Stepwise design of a nanobody against an archaeal SCP2 domain

The target is the SCP2 domain-containing protein from Candidatus Thorarchaeota.

Target sequence: MTNDEIIAQIRELGKRFDDPKIQRRFKEFNKTLQFVFPDIDMQIYMRIGDAELLEVTEGTTDAEMTVTMDSAVFFRIMDKSESPMAAYQAGKLKTKGEVPDLLKLQKLML

Starting nanobody, the first reference, numbered sequentially: QVQLVESGGGLVQAGGSLRLSCAASGSNGRIRQMGWYRQAPGKQRELVAAIHSGGGIKYADSVKGRFTLSRDNAKNTVYLQMNSLKPEDTAVYYCNVWARNDYWGQGTQVTVSS

Predicted structure:
Amino acid sequence: MTNDEIIAQIRELGKRFDDPKIQRRFKEFNKTLQFVFPDIDMQIYMRIGDAELLEVTEGTTDAEMTVTMDSAVFFRIMDKSESPMAAYQAGKLKTKGEVPDLLKLQKLML
Amino acid sequence: QVQLVESGGGLVQAGGSLRLSCAASGSNGRIRQMGWYRQAPGKQRELVAAIHSGGGIKYADSVKGRFTLSRDNAKNTVYLQMNSLKPEDTAVYYCNVWARNDYWGQGTQVTVSS
Repeated sequence: MTNDEIIAQIRELGKRFDDPKIQRRFKEFNKTLQFVFPDIDMQIYMRIGDAELLEVTEGTTDAEMTVTMDSAVFFRIMDKSESPMAAYQAGKLKTKGEVPDLLKLQKLML
Repeated sequence: QVQLVESGGGLVQAGGSLRLSCAASGSNGRIRQMGWYRQAPGKQRELVAAIHSGGGIKYADSVKGRFTLSRDNAKNTVYLQMNSLKPEDTAVYYCNVWARNDYWGQGTQVTVSS
């Protein structure tokens, strides 16, 4: 898996904000997120503001939320062959951050 | 639909300079980020420099202090000034524009000889 494929998938995920239901859920949601992919030594910083994906940048930056998973898990979540909750329960996906924020983030990925 | 015009690549001796240009045209959509990636033979494509709509700029560690990204908002154009070039900067350089969709240029070869 290339790093640019992961960035492309995250940018595509940002199109979920075109959905009025997603827009309503993320109204006034202003948070930072880091994805960490240990298997390929990759970190991606993201900023979400007012129902929009504002920034996607490779690199390590302090963020309010962290989601850690291998890259293969990420791609299965994006292609919907594995749910974020199932991956979390199986120990394939780990999180750090406030629970309400993480639950809202899960809604973006469904 | 966004169309990208890249220019400025070429062959240069180590220690030299090049200036890359990428102009985005077509779509009226909001541009969220513009920048440059590069891909050397046998390596993955990597970020070189990017500027987001708020004006913040991110550089790869390997180019900090040598490369400068700038943007002309009126022309939706980004420039990459590449100074103190090294042979390891040799790569195909790709313009990337992220708006609603993600657009890539066809790439321009930069070759830095000893």

All structures, and every change in binding described here, came from computation; nothing was measured.

Candidate 1 carried Gly54→Asp in CDR2. The modelled interface deteriorated, so the starting design stayed the reference. Gly54 had made no steady contact with the target. With Asp54, the prediction no longer settled on a binding pose it could support. The old contacts do not explain why, since there was none at this position to lose.

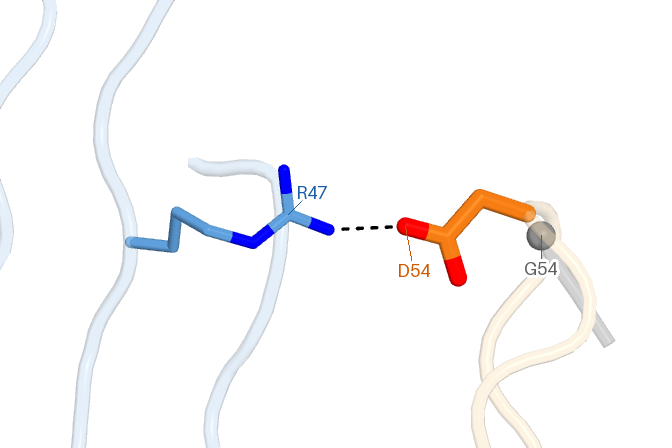
Gly54→Asp, with the old side chain in gray, the new one in orange and the target's Arg47 in blue. These views use one predicted model apiece and draw its polar contacts as dashes; the description keeps to bonds found in a majority of the models.

Candidate 2 carried Arg100→Gln in CDR3. It brought a predicted loss, and the reference was kept. The binder's Arg100 had formed a salt bridge with the target's Asp18 and packed against Lys15, despite the like charge there. Gln100 gave no reliable pose. A likely reason is that glutamine, though polar, has no charge with which to pair with Asp18.

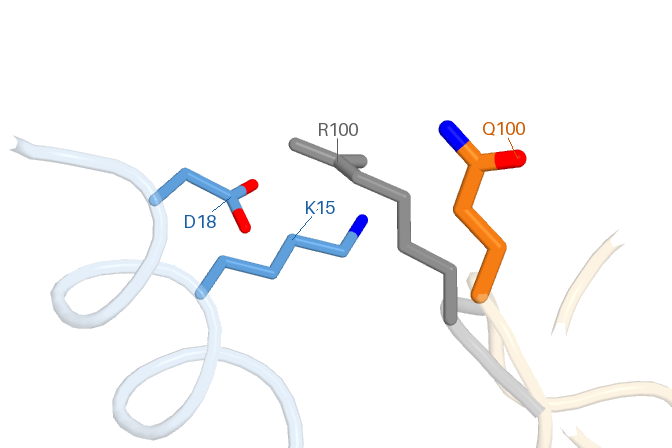
Arg100→Gln, laid onto the reference pose, beside the target's Lys15 and Asp18.

Candidate 3 carried His52→Ala in CDR2. The predicted gain was large, and this candidate became the reference. His52 had only grazed the target's Arg47 and Glu55, whereas Ala52 packed against Glu55. Elsewhere, the binder's Gln33 gained a hydrogen bond to the backbone of Val56, while Gln44 lost one to the backbone of Met1. The smaller side chain may have allowed a closer fit.

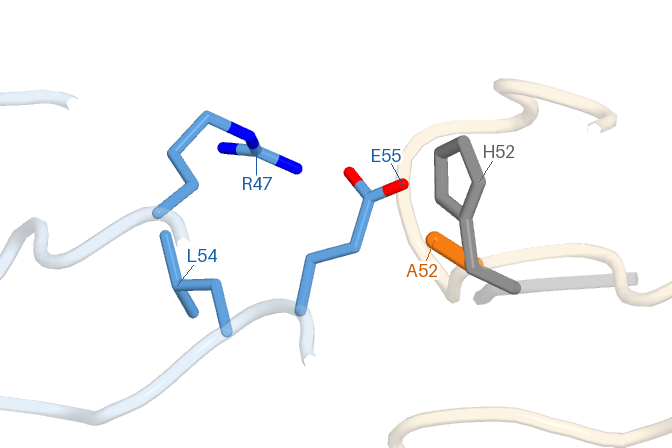
His52→Ala, near the target's Arg47, Leu54 and Glu55.

Candidate 4 combined Arg32→Lys in CDR1 with Lys58→Arg in CDR2. The modelled interface was essentially unchanged, and the reference was kept. Like Arg32, Lys32 formed a salt bridge with the target's Glu52 and a hydrogen bond to the backbone of Leu53; it also packed on Glu52. Lys58 had packed on Thr57. Arg58 did so too, and added packing on Tyr45 and a salt bridge with Glu55. Both replacements preserved positive charge, which may be why so little changed, although the extra contacts of Arg58 brought no visible benefit.

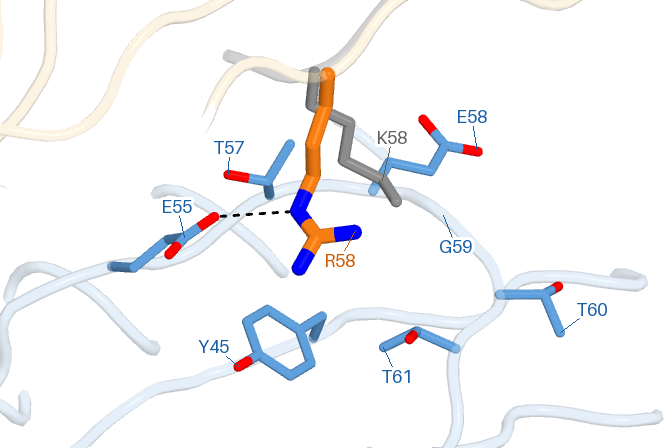
Lys58→Arg, near the target's Tyr45, Glu55, Thr57 and Thr60.

Candidate 5 combined Gly56→Arg in CDR2 with Asn101→Asp in CDR3. The modelled interface improved, and the pair was carried forward as the new reference. Gly56 had made no steady contact; Arg56 packed on the target's Tyr45 and Glu55 and formed a salt bridge with Glu55. At position 101, a hydrogen bond to Lys15 gave way to a salt bridge with the same residue, although Asp101 also lay near the like-charged Glu12. Lys58 gained a hydrogen bond to the backbone of Thr60. The new opposite-charge pairs plausibly helped, but the two replacements were not separated.

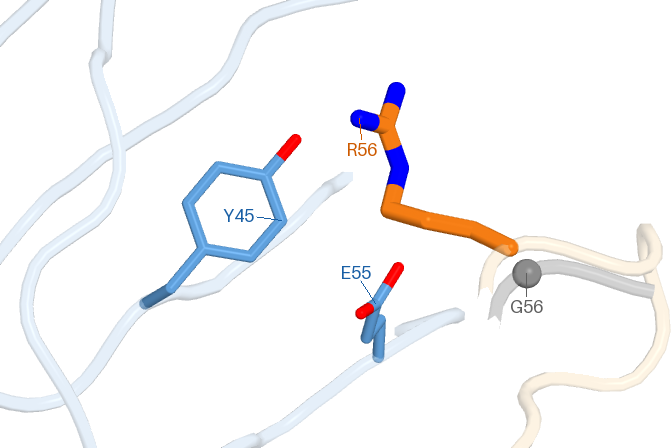
Gly56→Arg, near the target's Tyr45 and Glu55.

Candidate 6 combined Arg56→Glu in CDR2 with Asp102→Glu in CDR3. A large predicted loss followed, and the reference was kept. Arg56 had paired with the target's Glu55, and Asp102 with Arg11. No dependable pose emerged for the double replacement. Glu56 would place negative charge where Arg56 had met a negative residue, a probable problem. Glu102 kept its charge but was longer, and its share of the loss cannot be told.

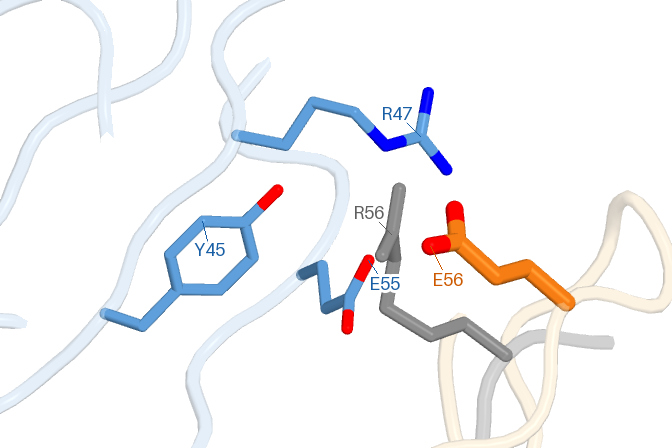
Arg56→Glu, near the target's Tyr45, Arg47 and Glu55.

Candidate 7 carried Arg30→Lys in CDR1. There was no appreciable predicted change, and the reference was kept. Arg30 had formed a salt bridge with the target's Glu52, and Lys30 formed the same one. Retained positive charge probably accounts for the similar result.

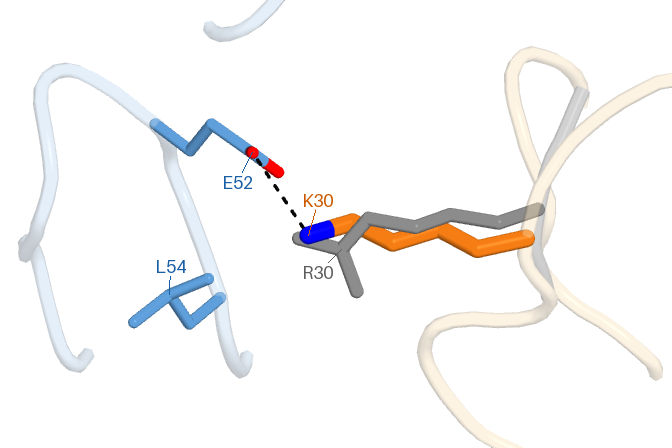
Arg30→Lys, near the target's Glu52 and Leu54.

Candidate 8 carried Lys58→Leu in CDR2. The modelled interface deteriorated, and the reference was kept. Lys58 had packed on the target's Thr57 and Gly59 and made a hydrogen bond to the backbone of Thr60; Leu58 retained only the packing on Thr57. The binder's Tyr37 newly packed on Ile7, but Arg32 lost its salt bridge with Glu52. Leucine's side chain cannot hydrogen-bond, which probably contributed to the loss.

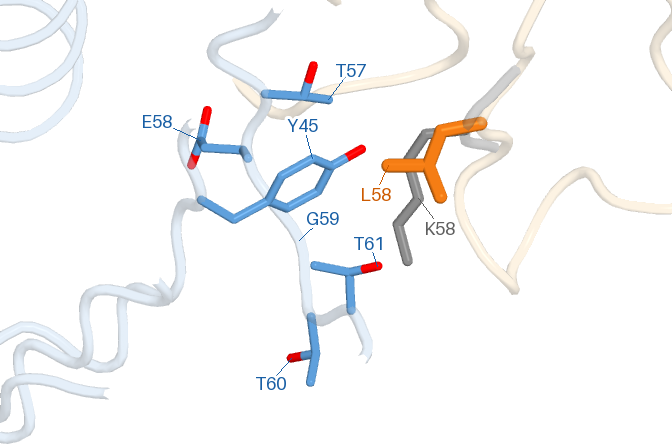
Lys58→Leu, near the target's Thr57, Gly59 and Thr60.

Candidate 9 combined Arg32→Ile in CDR1, Ser53→Gly/Gly54→Asp in CDR2 and Trp98→Phe in CDR3. Together they gave a predicted gain, and all four were carried into the new reference. Arg32 had made a salt bridge with the target's Glu52 and a hydrogen bond to the backbone of Leu53; Ile32 instead packed on Leu54. Position 53 had no steady contact before or after. Asp54 formed a salt bridge with Arg47, on which Arg56 now packed as well. Phe98 kept the packing of Trp98 on Arg11, Leu53 and Val56 but not on Glu55, and Lys58 lost its packing on Gly59. Opposite charges at Asp54 and Arg47 offer one possible reason for the gain, yet Gly54→Asp alone had fared worse in the starting design. Its effect may therefore depend on its surroundings, and no single replacement can claim the credit.

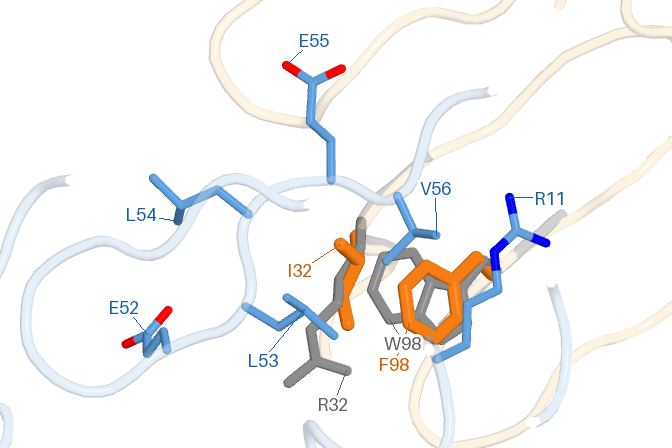
Trp98→Phe and Arg32→Ile, near the target's Arg11, Leu53, Leu54 and Val56.

Candidate 10 carried Arg30→Trp in CDR1. The predicted loss was large, and the reference was kept. Arg30 had held its salt bridge with the target's Glu52; with Trp30, the model found no convincing pose. Tryptophan is bulky and uncharged, so it could not replace that pairing, as lysine had.

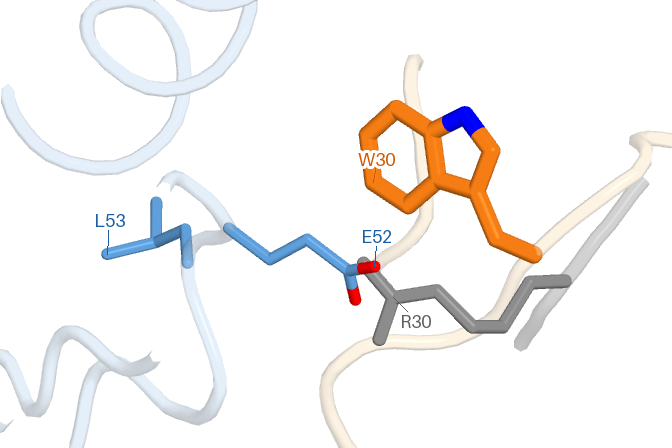
Arg30→Trp, laid onto the reference pose, near the target's Glu52 and Leu53.

Candidate 11 carried Gln33→Trp in CDR1. The modelled interface deteriorated severely, and the reference was kept. Gln33 had packed on the target's Glu55 and made hydrogen bonds to Thr57 and to the backbone of Val56. None of this could be confirmed for Trp33, whose pose remained uncertain. The much larger aromatic side chain probably did not suit a place occupied by a compact polar one.

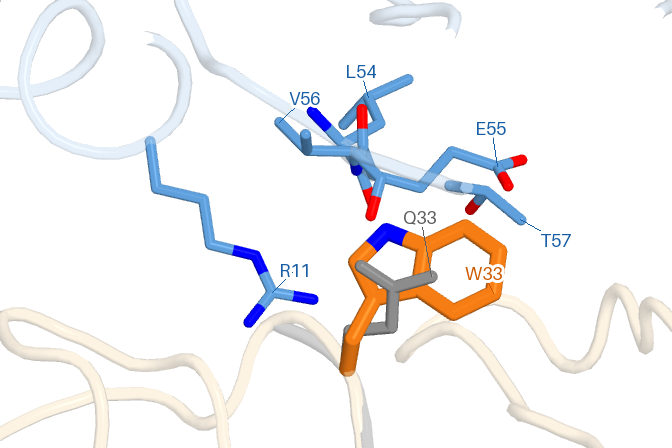
Gln33→Trp, laid onto the reference pose, near the target's Glu55, Val56 and Thr57.

Candidate 12 combined Asp54→Leu in CDR2 with Phe98→Thr in CDR3. A large predicted loss resulted, and the reference was kept. Asp54 had formed a salt bridge with the target's Arg47, while Phe98 had packed on Arg11, Leu53 and Val56. The new pair yielded no trustworthy pose. Leucine cannot pair with Arg47 by charge, and threonine is smaller than phenylalanine; either change, or both, may have been responsible.

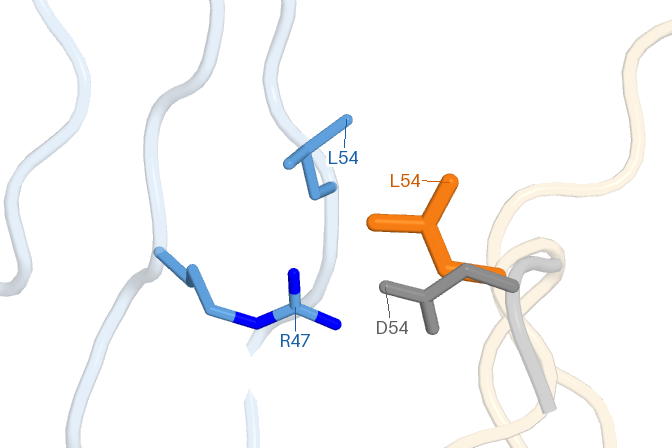
Asp54→Leu, laid onto the reference pose, near the target's Arg47 and Leu54.

Candidate 13 combined Ile32→Val in CDR1 with Asn96→Tyr/Arg100→Leu/Asp101→Gly in CDR3. The modelled interface deteriorated greatly, and the reference was kept. Ile32 had packed on the target's Leu54, Asn96 had hydrogen-bonded to Arg11, Arg100 had paired with Asp18, and Asp101 with Lys15. The model could not place the altered binder with confidence. Losing two charged side chains is a likely cause, though the four effects cannot be separated.

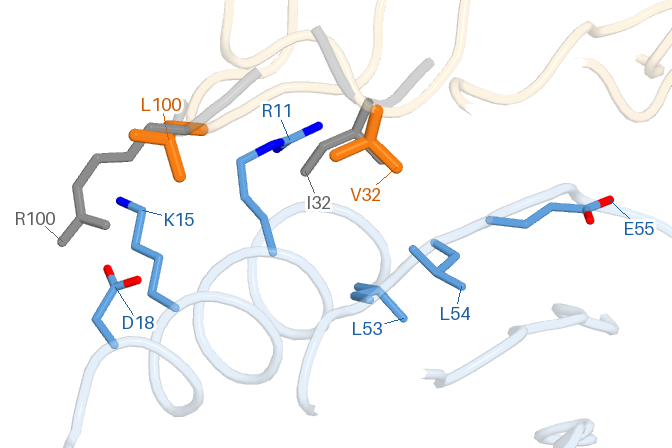
Ile32→Val and Arg100→Leu, near the target's Lys15, Asp18 and Leu54.

Candidate 14 combined Asp54→Met/Arg56→Asp, both in CDR2. It showed a large predicted loss, and the reference was kept. Asp54 had formed a salt bridge with the target's Arg47, and Arg56 had packed on that same residue despite the like charge. After the replacements, the pose was no longer credible. Methionine could not supply the charge of Asp54, and Asp56 evidently did not make up for it in the model.

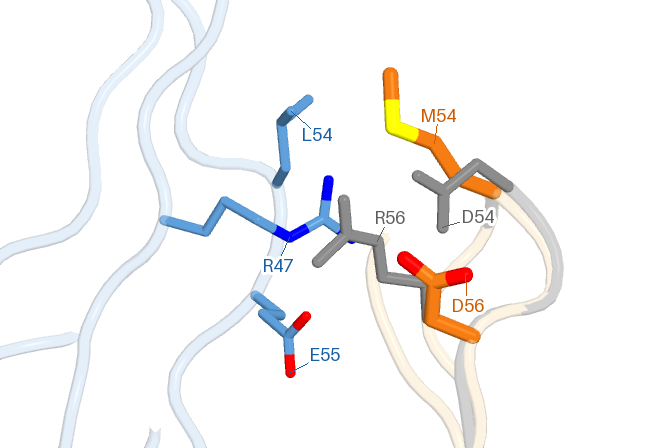
Arg56→Asp and Asp54→Met, laid onto the reference pose, near the target's Arg47, Leu54 and Glu55.

Candidate 15 carried Asp102→Ser in CDR3. The predicted loss was again large, and the reference was kept. Asp102 had packed on the target's Arg11 and formed a salt bridge with it; Ser102 only skimmed Ile7 and Arg11. Tyr37 and Arg45 gained contacts with Glu58, but Gln33 lost its hydrogen bond to Thr57, Leu47 its packing on Glu58, and Ala52 its packing on Glu55. Serine has no charge to offer Arg11, the probable root of the loss.

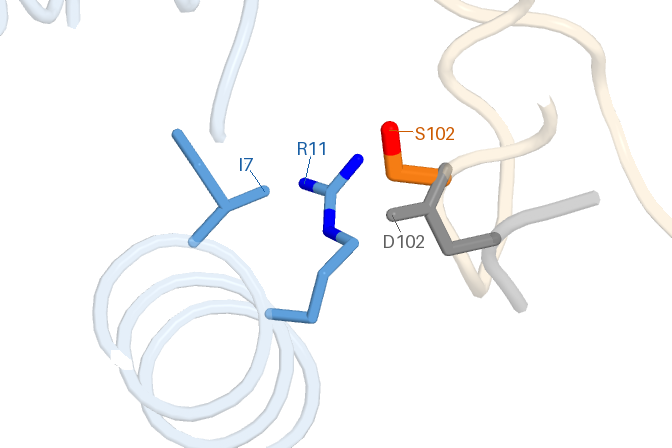
Asp102→Ser, near the target's Ile7 and Arg11.

Candidate 16 combined Ile32→Leu/Gln33→Asn in CDR1 with Ala52→Lys in CDR2 and Asp102→Gly in CDR3. The modelled interface deteriorated sharply, and the reference was kept. The binder adopted a different pose. Leu32 packed on the target's Ile7 and Val56 rather than Leu54 and shared a backbone-to-backbone hydrogen bond with Val56. Asn33 still packed on Glu55 and made hydrogen bonds to the backbones of Leu54 and Val56, but lost the one to Thr57. Lys52 formed a salt bridge with Glu52 in place of Ala52's packing on Glu55. Gly102 made no steady contact, leaving Arg11 without its charged partner, which may have weighed heavily.

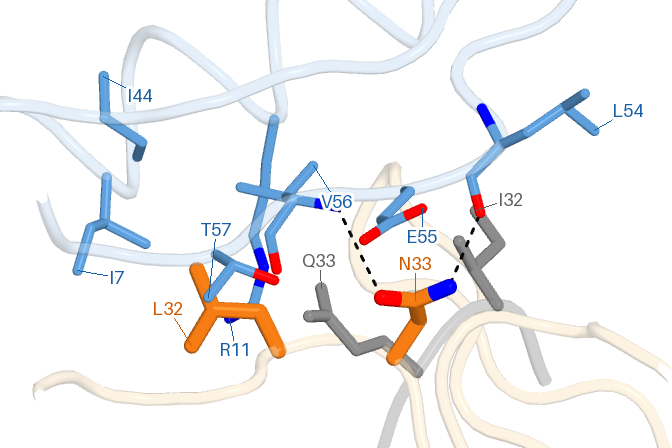
Gln33→Asn and Ile32→Leu, near the target's Ile7, Leu54, Glu55 and Val56.

Candidate 17 combined Arg56→His in CDR2 with Arg100→Trp in CDR3. A large predicted loss followed, and the reference was kept. Arg56 had packed on the target's Arg47; Arg100 had packed on Lys15 and paired with Asp18. No well-supported pose was found. Tryptophan lacks the positive charge that met Asp18, a plausible cause, but the part played by His56 is unknown.

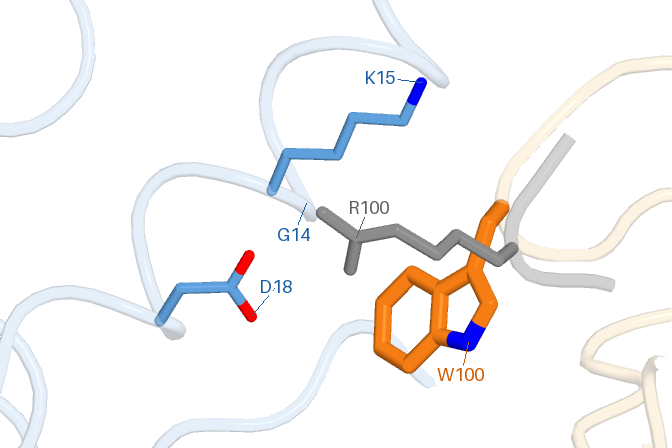
Arg100→Trp, laid onto the reference pose, near the target's Gly14, Lys15 and Asp18.

Candidate 18 combined Arg56→Ile/Lys58→Asn in CDR2 with Phe98→Asn/Asp101→Thr in CDR3. The modelled interface deteriorated greatly, and the reference was kept. The replaced residues had packed on the target's Arg47 (Arg56), packed on Thr57 and hydrogen-bonded to the backbone of Thr60 (Lys58), packed on Arg11, Leu53 and Val56 (Phe98), and paired with Lys15 (Asp101). The prediction offered no firm pose in their place. Three charges and an aromatic ring went at once, so the loss is unsurprising but cannot be apportioned.

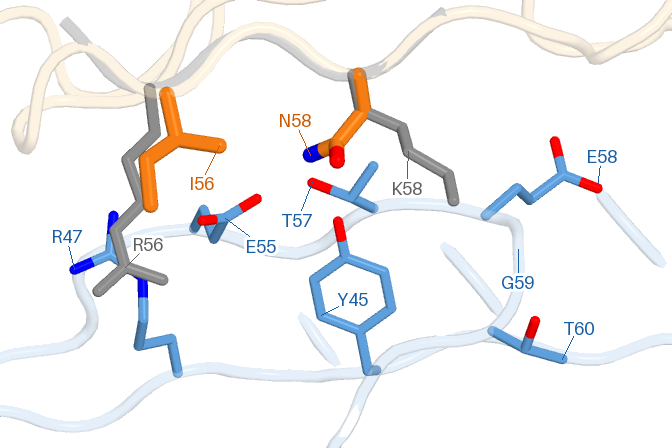
Lys58→Asn and Arg56→Ile, laid onto the reference pose, near the target's Arg47, Thr57 and Thr60.

The best design overall was candidate 9, with a large predicted gain over the starting nanobody. It combined His52→Ala, Gly56→Arg/Asn101→Asp and Arg32→Ile/Ser53→Gly/Gly54→Asp/Trp98→Phe.

Best design: QVQLVESGGGLVQAGGSLRLSCAASGSNGRIIQMGWYRQAPGKQRELVAAIAGDGRIKYADSVKGRFTLSRDNAKNTVYLQMNSLKPEDTAVYYCNVFARDDYWGQGTQVTVSS

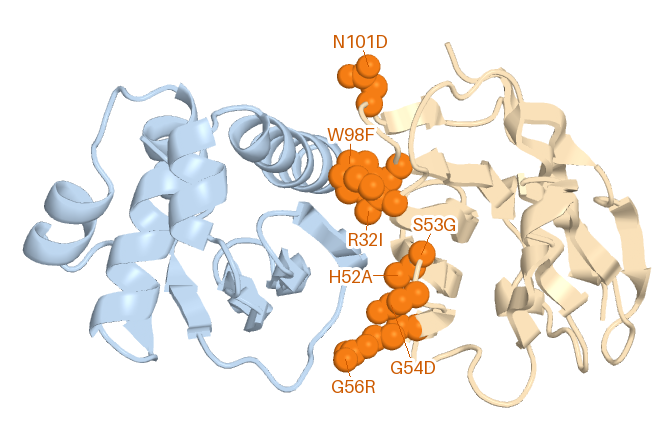
The whole complex, with the target in pale blue, the binder in pale orange and the side chains that differ from the start as orange spheres.

What the predictions favor is a binder whose charges match a mixed-charge surface. In CDR3, Asp102 facing the target's Arg11 has the clearest support, because serine alone was predicted to be much worse. Arg100, facing Asp18, should keep its positive charge: glutamine alone lost ground, and leucine and tryptophan failed in combinations. Asp101 suits Lys15, though it was only ever tested alongside other replacements. In CDR1, position 30 accepts arginine or lysine opposite Glu52, but not tryptophan.

Compact or polar side chains are favored where CDR1 and CDR2 meet the strand around Glu55. Ala52 clearly outperformed histidine, and Gln33 should not become tryptophan. Position 58 favors lysine or arginine over leucine. Position 32 is less settled: lysine was tolerated and isoleucine belonged to an improved group, while valine and leucine appeared only in losing ones.

Position 98 seems to want an aromatic side chain against Arg11, Leu53 and Val56; phenylalanine and tryptophan both served, while threonine and asparagine appeared only in failed combinations. Asp54 and Arg56 belong to the best design, but their support is tied to context: Asp54 failed alone in the starting design, and Arg56 was never tested by itself. What to avoid, on these predictions, is removing or reversing the charges that face Arg11, Asp18 and Glu52, or forcing bulky aromatics into positions 30 and 33.